The target is HPr from the Terrabacteria group, a small phosphocarrier protein of bacterial sugar uptake. The site is a stretch of beta sheet and an adjoining acidic loop, where hydrophobic side chains lie among carboxylates.

Target sequence: MYTEKIVIKNKTGLHARPASELVELSSKFQSEIILMVEDDDEVNAKSIISVLSGGIMPDTEVLLQVEGTDEKEAGAALSEFLHNLPD

Starting nanobody: EVQVVESGGGLVQPGGSLRLSCAASGFTLRENYLRMAWYRQAPGNQHERVAIITPLDRTDYPDSVKGRFTISRDNAKNTGYLQMNSLKSEDTAVYYCARAKRGRRGEDDFAYWGQGTQVTVSS

Folding the sequences together gives this model.
Amino acid sequence: MYTEKIVIKNKTGLHARPASELVELSSKFQSEIILMVEDDDEVNAKSIISVLSGGIMPDTEVLLQVEGTDEKEAGAALSEFLHNLPD
Amino acid sequence: EVQVVESGGGLVQPGGSLRLSCAASGFTLRENYLRMAWYRQAPGNQHERVAIITPLDRTDYPDSVKGRFTISRDNAKNTGYLQMNSLKSEDTAVYYCARAKRGRRGEDDFAYWGQGTQVTVSS
């Protein structure tokens, strides 16, 4: 399993265009892709409803968890995207 | 099947130290990152949470133990710990490890509990 703690640094967090782009990218991979936040809440990175409902604001720390046959490739792609989120 | 087993309790003098362990099994690797807490209960009292650790490794303690108790864990081994220093007679209790269940936005509600380990602080 690929895991990484990432702080969300863009101006909007995971709302609007960043949220839709995350879902689009995540959906290209076979792996399950989860952003875990405080209090055991899980955000499914392949679900736009889950991402928007997750309340991931600027400066939120998330735990990226990627598990599947392509987890290394998916983890690297999601890590780069989340560190370089557009506004 | 999920199992949670505490160990490391015992008799210790005031000012002493103990390290409790919480061995868990039946969790997926991702579930090992969920919230974990230590509770204690003395006879006639309600449960008191004495430590919690979150998926992002943030910790919290009540004032009664802050600075003396430290929660930690090794997610690869699915084992949690409570380091208890500067023990006092009022720390005498049964100590329980509590594990969260995968799911939704949680309250302070833990699904899995061990049977507890006795800690006795006495001269």

Residues are numbered sequentially along each chain, not by an antibody scheme. Every swap is made in the binder, on the best design so far, called the baseline. However plausible, the structures and binding effects described here are computed, not measured.

## Trial 1: L34->G

L34, in CDR1, rests against target M36 and D40. Replacing it with glycine is predicted to be damaging, and no reliable pose emerges. Losing the side chain probably removes packing and loosens the loop.

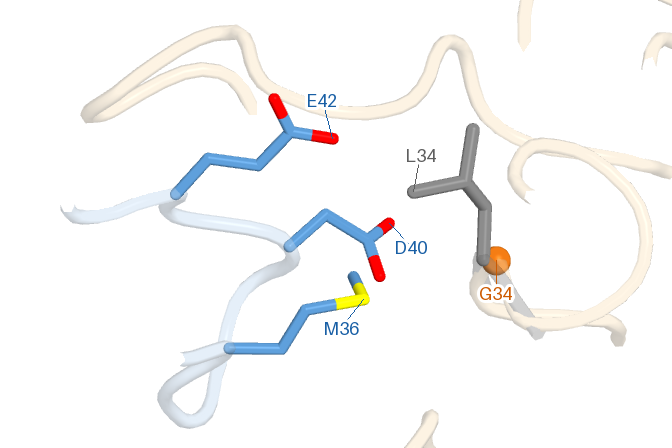
L34->G near target M36, D40 and E42, with the old side chain gray, the new residue orange and the target's residues blue. Throughout, dashed lines are the polar contacts of just the one model drawn; the discussion ignores those that don't recur across predictions.

## Trial 2: L29->I and Y33->V

Both CDR1 residues touch target M1, and Y33 also covers target T3 and L63. The variant is predicted to bind worse and cannot be placed with confidence. Valine may be too short to replace the ring, though either swap could be responsible.

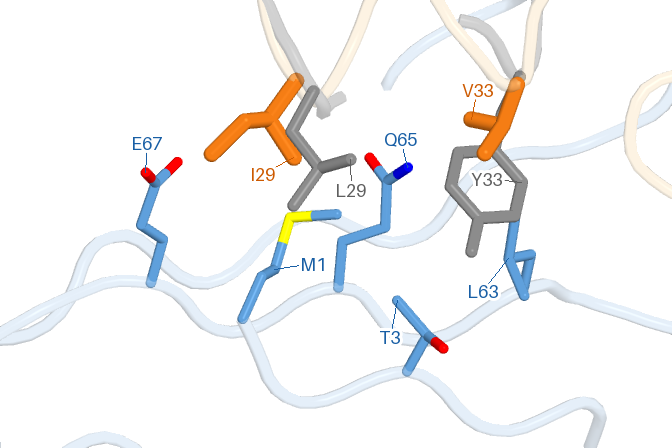
L29->I and Y33->V near target M1, T3 and L63.

## Trial 3: R102->K

R102, in CDR3, lies against target E42. Lysine is predicted to be tolerated, without gain, so the baseline stands. It only grazes target D40, suggesting that the arginine's packing matters little here.

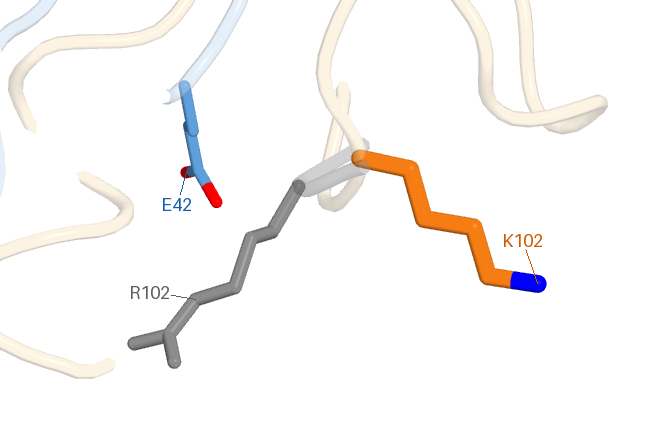
R102->K beside target E42.

## Trial 4: Y33->I

This swap alters only the ring covering target M1, T3 and L63. It is expected to hurt, and the pose is uncertain. Hydrophobicity alone seems insufficient, perhaps because the patch needs a broad aromatic face.

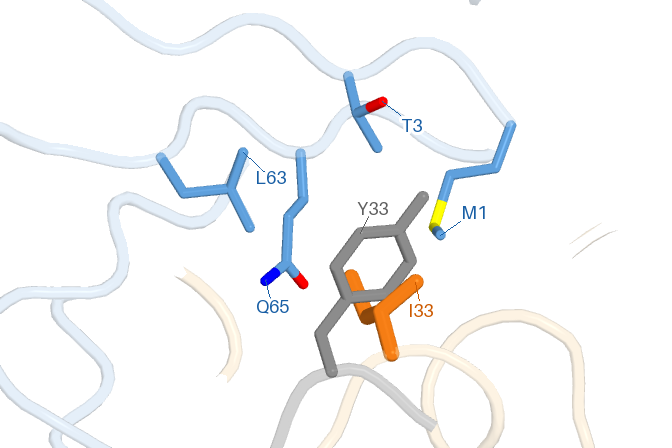
Y33->I near target M1, T3 and L63.

## Trial 5: L29->K and L34->Y

L29 contacts target M1, while L34 meets target M36 and D40. Together the swaps are predicted to be advantageous, and both enter the baseline. K29 still touches M1, and Y34 keeps the leucine's partners while adding packing and a hydrogen bond to target E42. Binder R30 also gains contacts with target M36 and E42. Tyrosine's reach and hydroxyl offer a plausible explanation, but neither swap is tested alone.

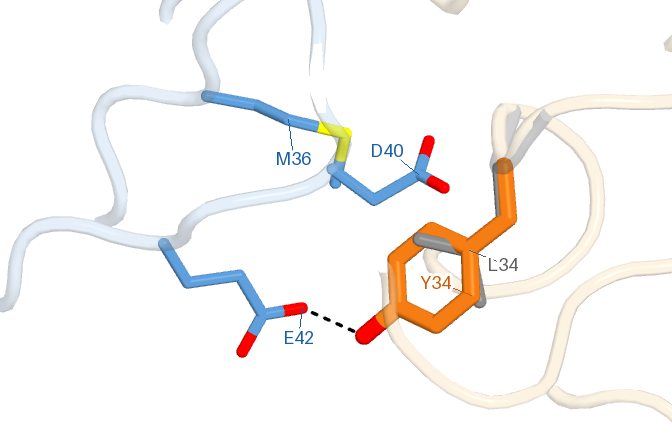
L34->Y among target M36, D40 and E42.

## Trial 6: Y34->I and G103->K

Y34 spans target M36, D40 and E42, whereas G103, in CDR3, skims target D39 to D41. This pair is predicted to bind worse and is dropped. K103 meets target D39, but I34 scarcely reaches D40 and cannot hydrogen-bond to E42. The lost tyrosine contacts probably outweigh anything the lysine adds.

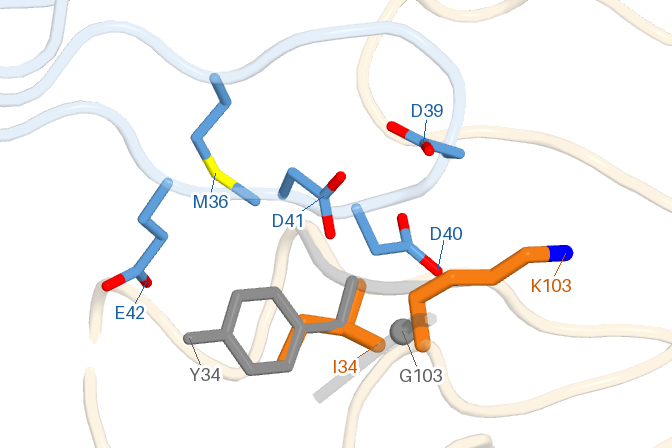
Y34->I and G103->K near target M36 and D39 to E42.

## Trial 7: R30->F

R30, in CDR1, forms salt bridges with target E32 and E42 and leans on I34, M36 and Q65. Phenylalanine is expected to help, and it is carried forward. Its ring settles among target M1, E32, I34, Q65 and E67. Broad packing on the sheet may be worth more than exposed salt bridges, which compete with water.

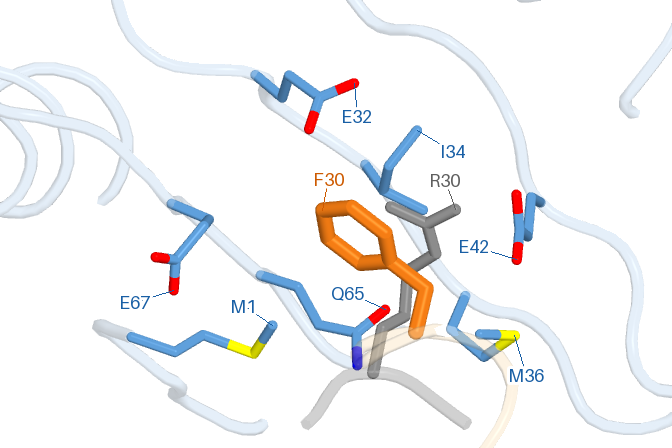
R30->F among target M1, E32, I34, E42, Q65 and E67.

## Trial 8: F30->L

Leucine replaces the ring lying across target M1, E32, I34, Q65 and E67. The swap is predicted to be damaging. Of those partners only I34 and Q65 remain, and binder R58 loses its salt bridge to target E61. Leucine appears too small for the patch.

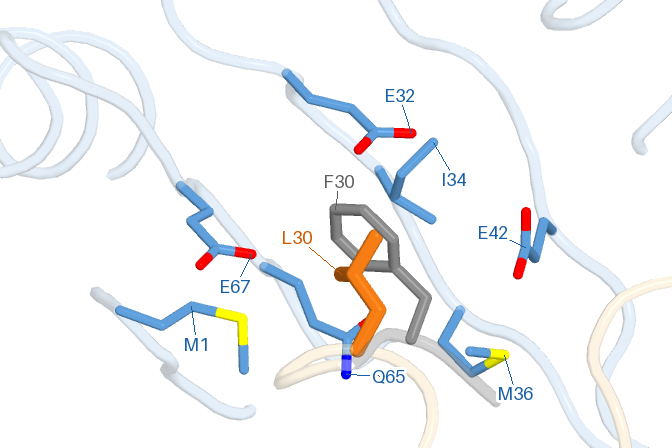
F30->L near target M1, E32, I34, Q65 and E67.

## Trial 9: R35->K

R35, in CDR1, holds target D40 through packing, a salt bridge and a backbone hydrogen bond. Predicted binding is about the same with lysine, so arginine stays. K35 loses the salt bridge but keeps the other contacts, which may be the more important ones.

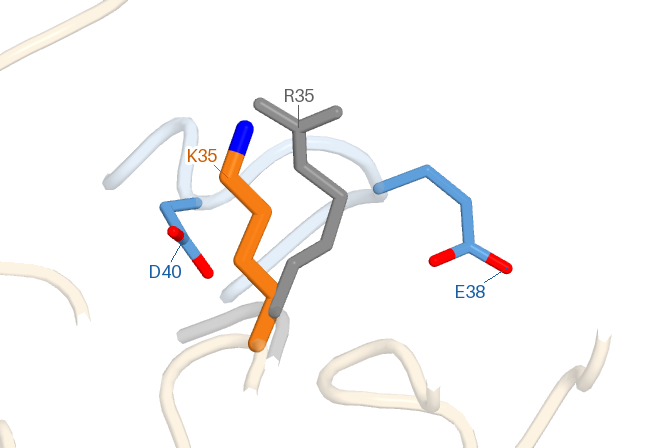
R35->K beside target E38 and D40.

## Trial 10: F30->M and R58->K

F30 covers the patch around target I34, and R58, in CDR2, pairs with target E38 and E61. The two swaps are expected to hurt. M30 keeps most of the ring's partners but misses target E67, while K58 bridges only to E38. Either loss could account for the result.

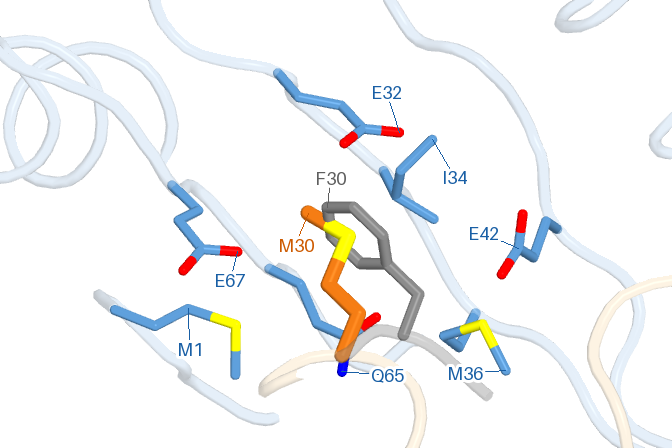
F30->M near target M1, E32, I34, Q65 and E67.

## Trial 11: F30->H

A smaller, polar ring replaces the one reaching from target I34 to M1 and E67. This variant is predicted to bind worse. H30 hydrogen-bonds to target E32 and Q65 but leaves M1 and E67. The new bonds apparently do not repay the lost packing, even with an added salt bridge from binder R105 to target D39.

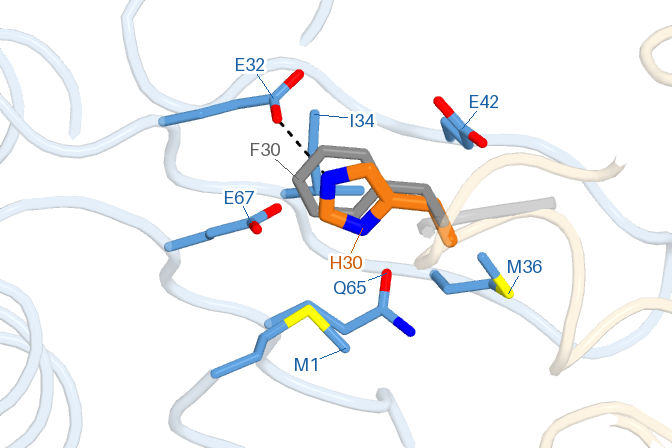
F30->H near target M1, E32, I34, Q65 and E67.

## Trial 12: F30->Y

Here the ring on target M1, E32, I34, Q65 and E67 acquires a hydroxyl. The swap is predicted to be neutral, and F30 stays. Y30 hydrogen-bonds to target E32 and packs only against I34 and Q65, while neighbouring contacts shift, including a new salt bridge from binder K29 to E32. Gains and losses seem to balance with this larger ring.

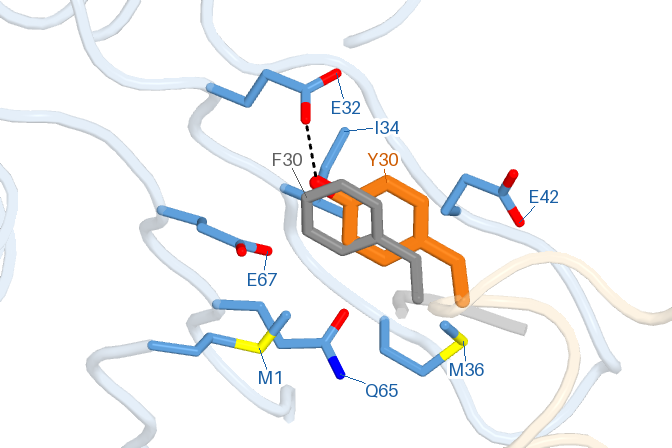
F30->Y near target E32, I34 and Q65.

## Trial 13: A100->N

A100, in CDR3, only brushes target D40. With asparagine the design is predicted to bind better and becomes the baseline. N100 hydrogen-bonds to D40, although binder P55 loses its contact there. The amide likely helps by giving a nearby acidic residue a donor that alanine's side chain lacks.

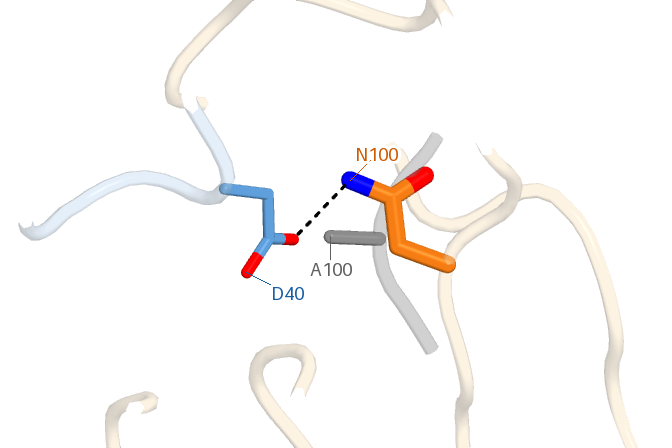
A100->N beside target D40.

## Trial 14: R35->Y and R104->S

R35 grips target D40, which R104, in CDR3, touches lightly. The combination is predicted to be severely damaging and yields no trustworthy pose. Removing two positive charges beside an acidic loop is a likely cause, though the swaps cannot be separated.

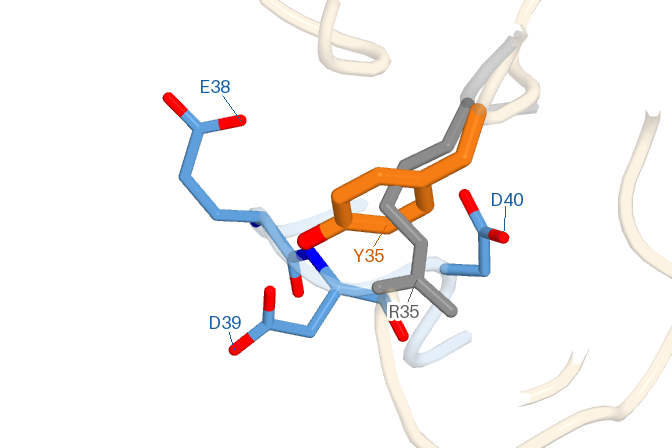
R35->Y, laid onto the earlier design's pose, near target E38, D39 and D40.

## Trial 15: P55->Y

P55, in CDR2, sits against target M36. Tyrosine is expected to hurt greatly. With no dependable pose, contacts cannot explain this, but the large ring may crowd the interface, or the loop may need proline's rigidity.

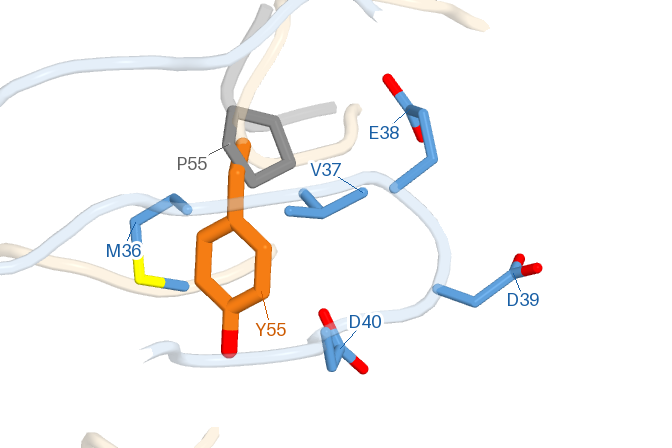
P55->Y near target M36 to D40.

## Trial 16: T54->A and L56->N

In CDR2, T54 hydrogen-bonds to target E38, and L56 nestles among target K5, E38, E61, V62 and L63. The variant is predicted to bind far worse. A54 loses the hydrogen bond, while N56 bonds to E38 and E61 but gives up most of the leucine's packing. The bond from binder N100 to target D40 also disappears. Polar contacts seem a poor substitute for leucine's fit, though losing the threonine hydroxyl may matter too.

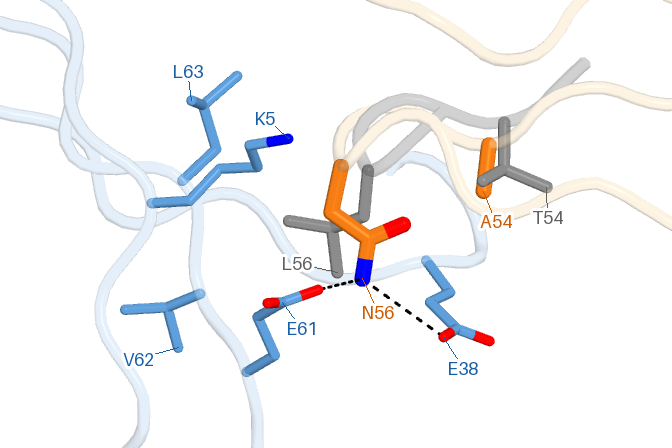
T54->A and L56->N among target K5, E38, E61, V62 and L63.

## Trial 17: Y33->R and D57->S

Y33 lies over target M1, T3 and L63, and D57, in CDR2, forms a salt bridge with target K5. Changing both is predicted to be highly damaging, and the pose is unresolved. Arginine may suit the largely nonpolar patch poorly, and serine cannot supply the charge pair.

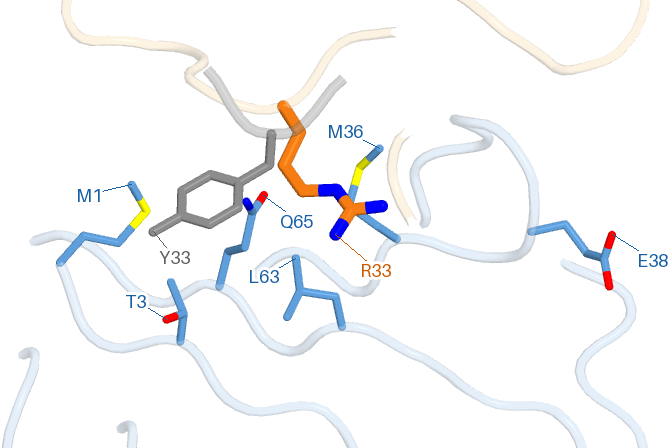
Y33->R near target M1, T3 and L63.

## Trial 18: R35->K and R102->K

R35 engages target D40, while R102 now bridges to target E32 and E42. The pair is predicted to be advantageous, and both swaps are kept. K35 moves its salt bridge to target D39 while retaining its packing and backbone bond with D40, and K102 bridges to E42. Binder P55 regains D40, though some packing is lost elsewhere. Each swap alone is neutral on an earlier baseline, so the gain may depend on their pairing or on intervening changes; the contacts do not settle which.

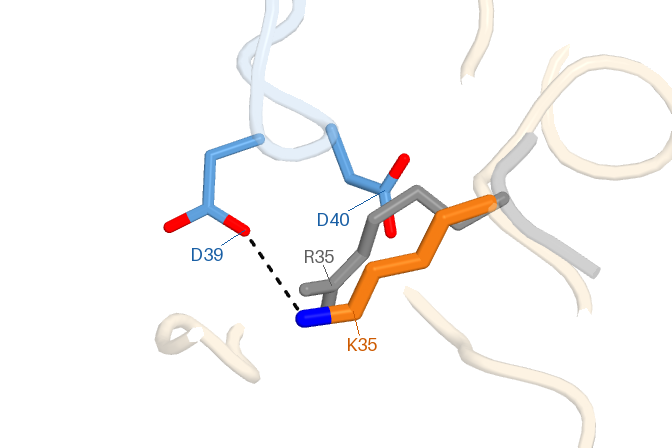
R35->K beside target D39 and D40.

## The resulting design

The best design overall carries L29->K, R30->F, L34->Y, R35->K, A100->N and R102->K. It is predicted to bind far better than the start, with a confidently modelled interface.

Final sequence: EVQVVESGGGLVQPGGSLRLSCAASGFTKFENYYKMAWYRQAPGNQHERVAIITPLDRTDYPDSVKGRFTISRDNAKNTGYLQMNSLKSEDTAVYYCARNKKGRRGEDDFAYWGQGTQVTVSS

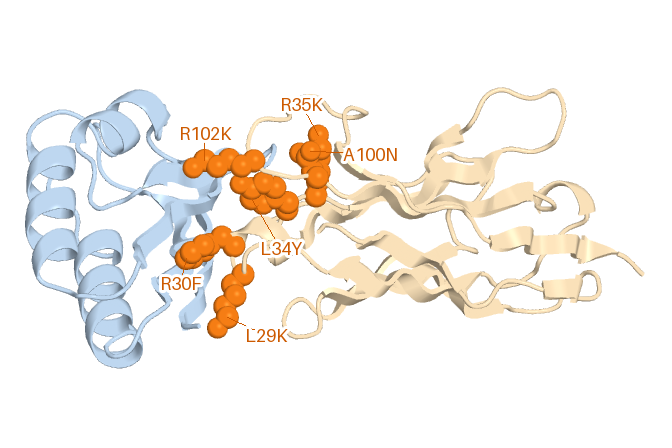
The final complex, with the target pale blue, the binder pale orange and side chains that differ from the start as orange spheres.

On the target's sheet, the predictions favor broad packing. Binder position 30 does best with phenylalanine or tyrosine over target I34 and Q65, and position 33 with tyrosine over target M1, T3 and L63. Binder Y34, introduced together with K29, links target M36 to E42. In CDR2, the favored designs retain P55 against target M36 and L56 against target L63, with T54 and D57 as polar partners for target E38 and K5.

Around the acidic loop, the predictions favor hydrogen-bond donors and positive charge: binder N100 at target D40, and binder K35, R58, K102 and R105 at target D39, E38, E42 and D41, respectively. They argue against smaller side chains at binder positions 30, 33 and 34, and against a bulky ring at 55. On the less certain evidence of paired swaps, they also disfavor making position 56 polar or stripping positive charge from beside the loop.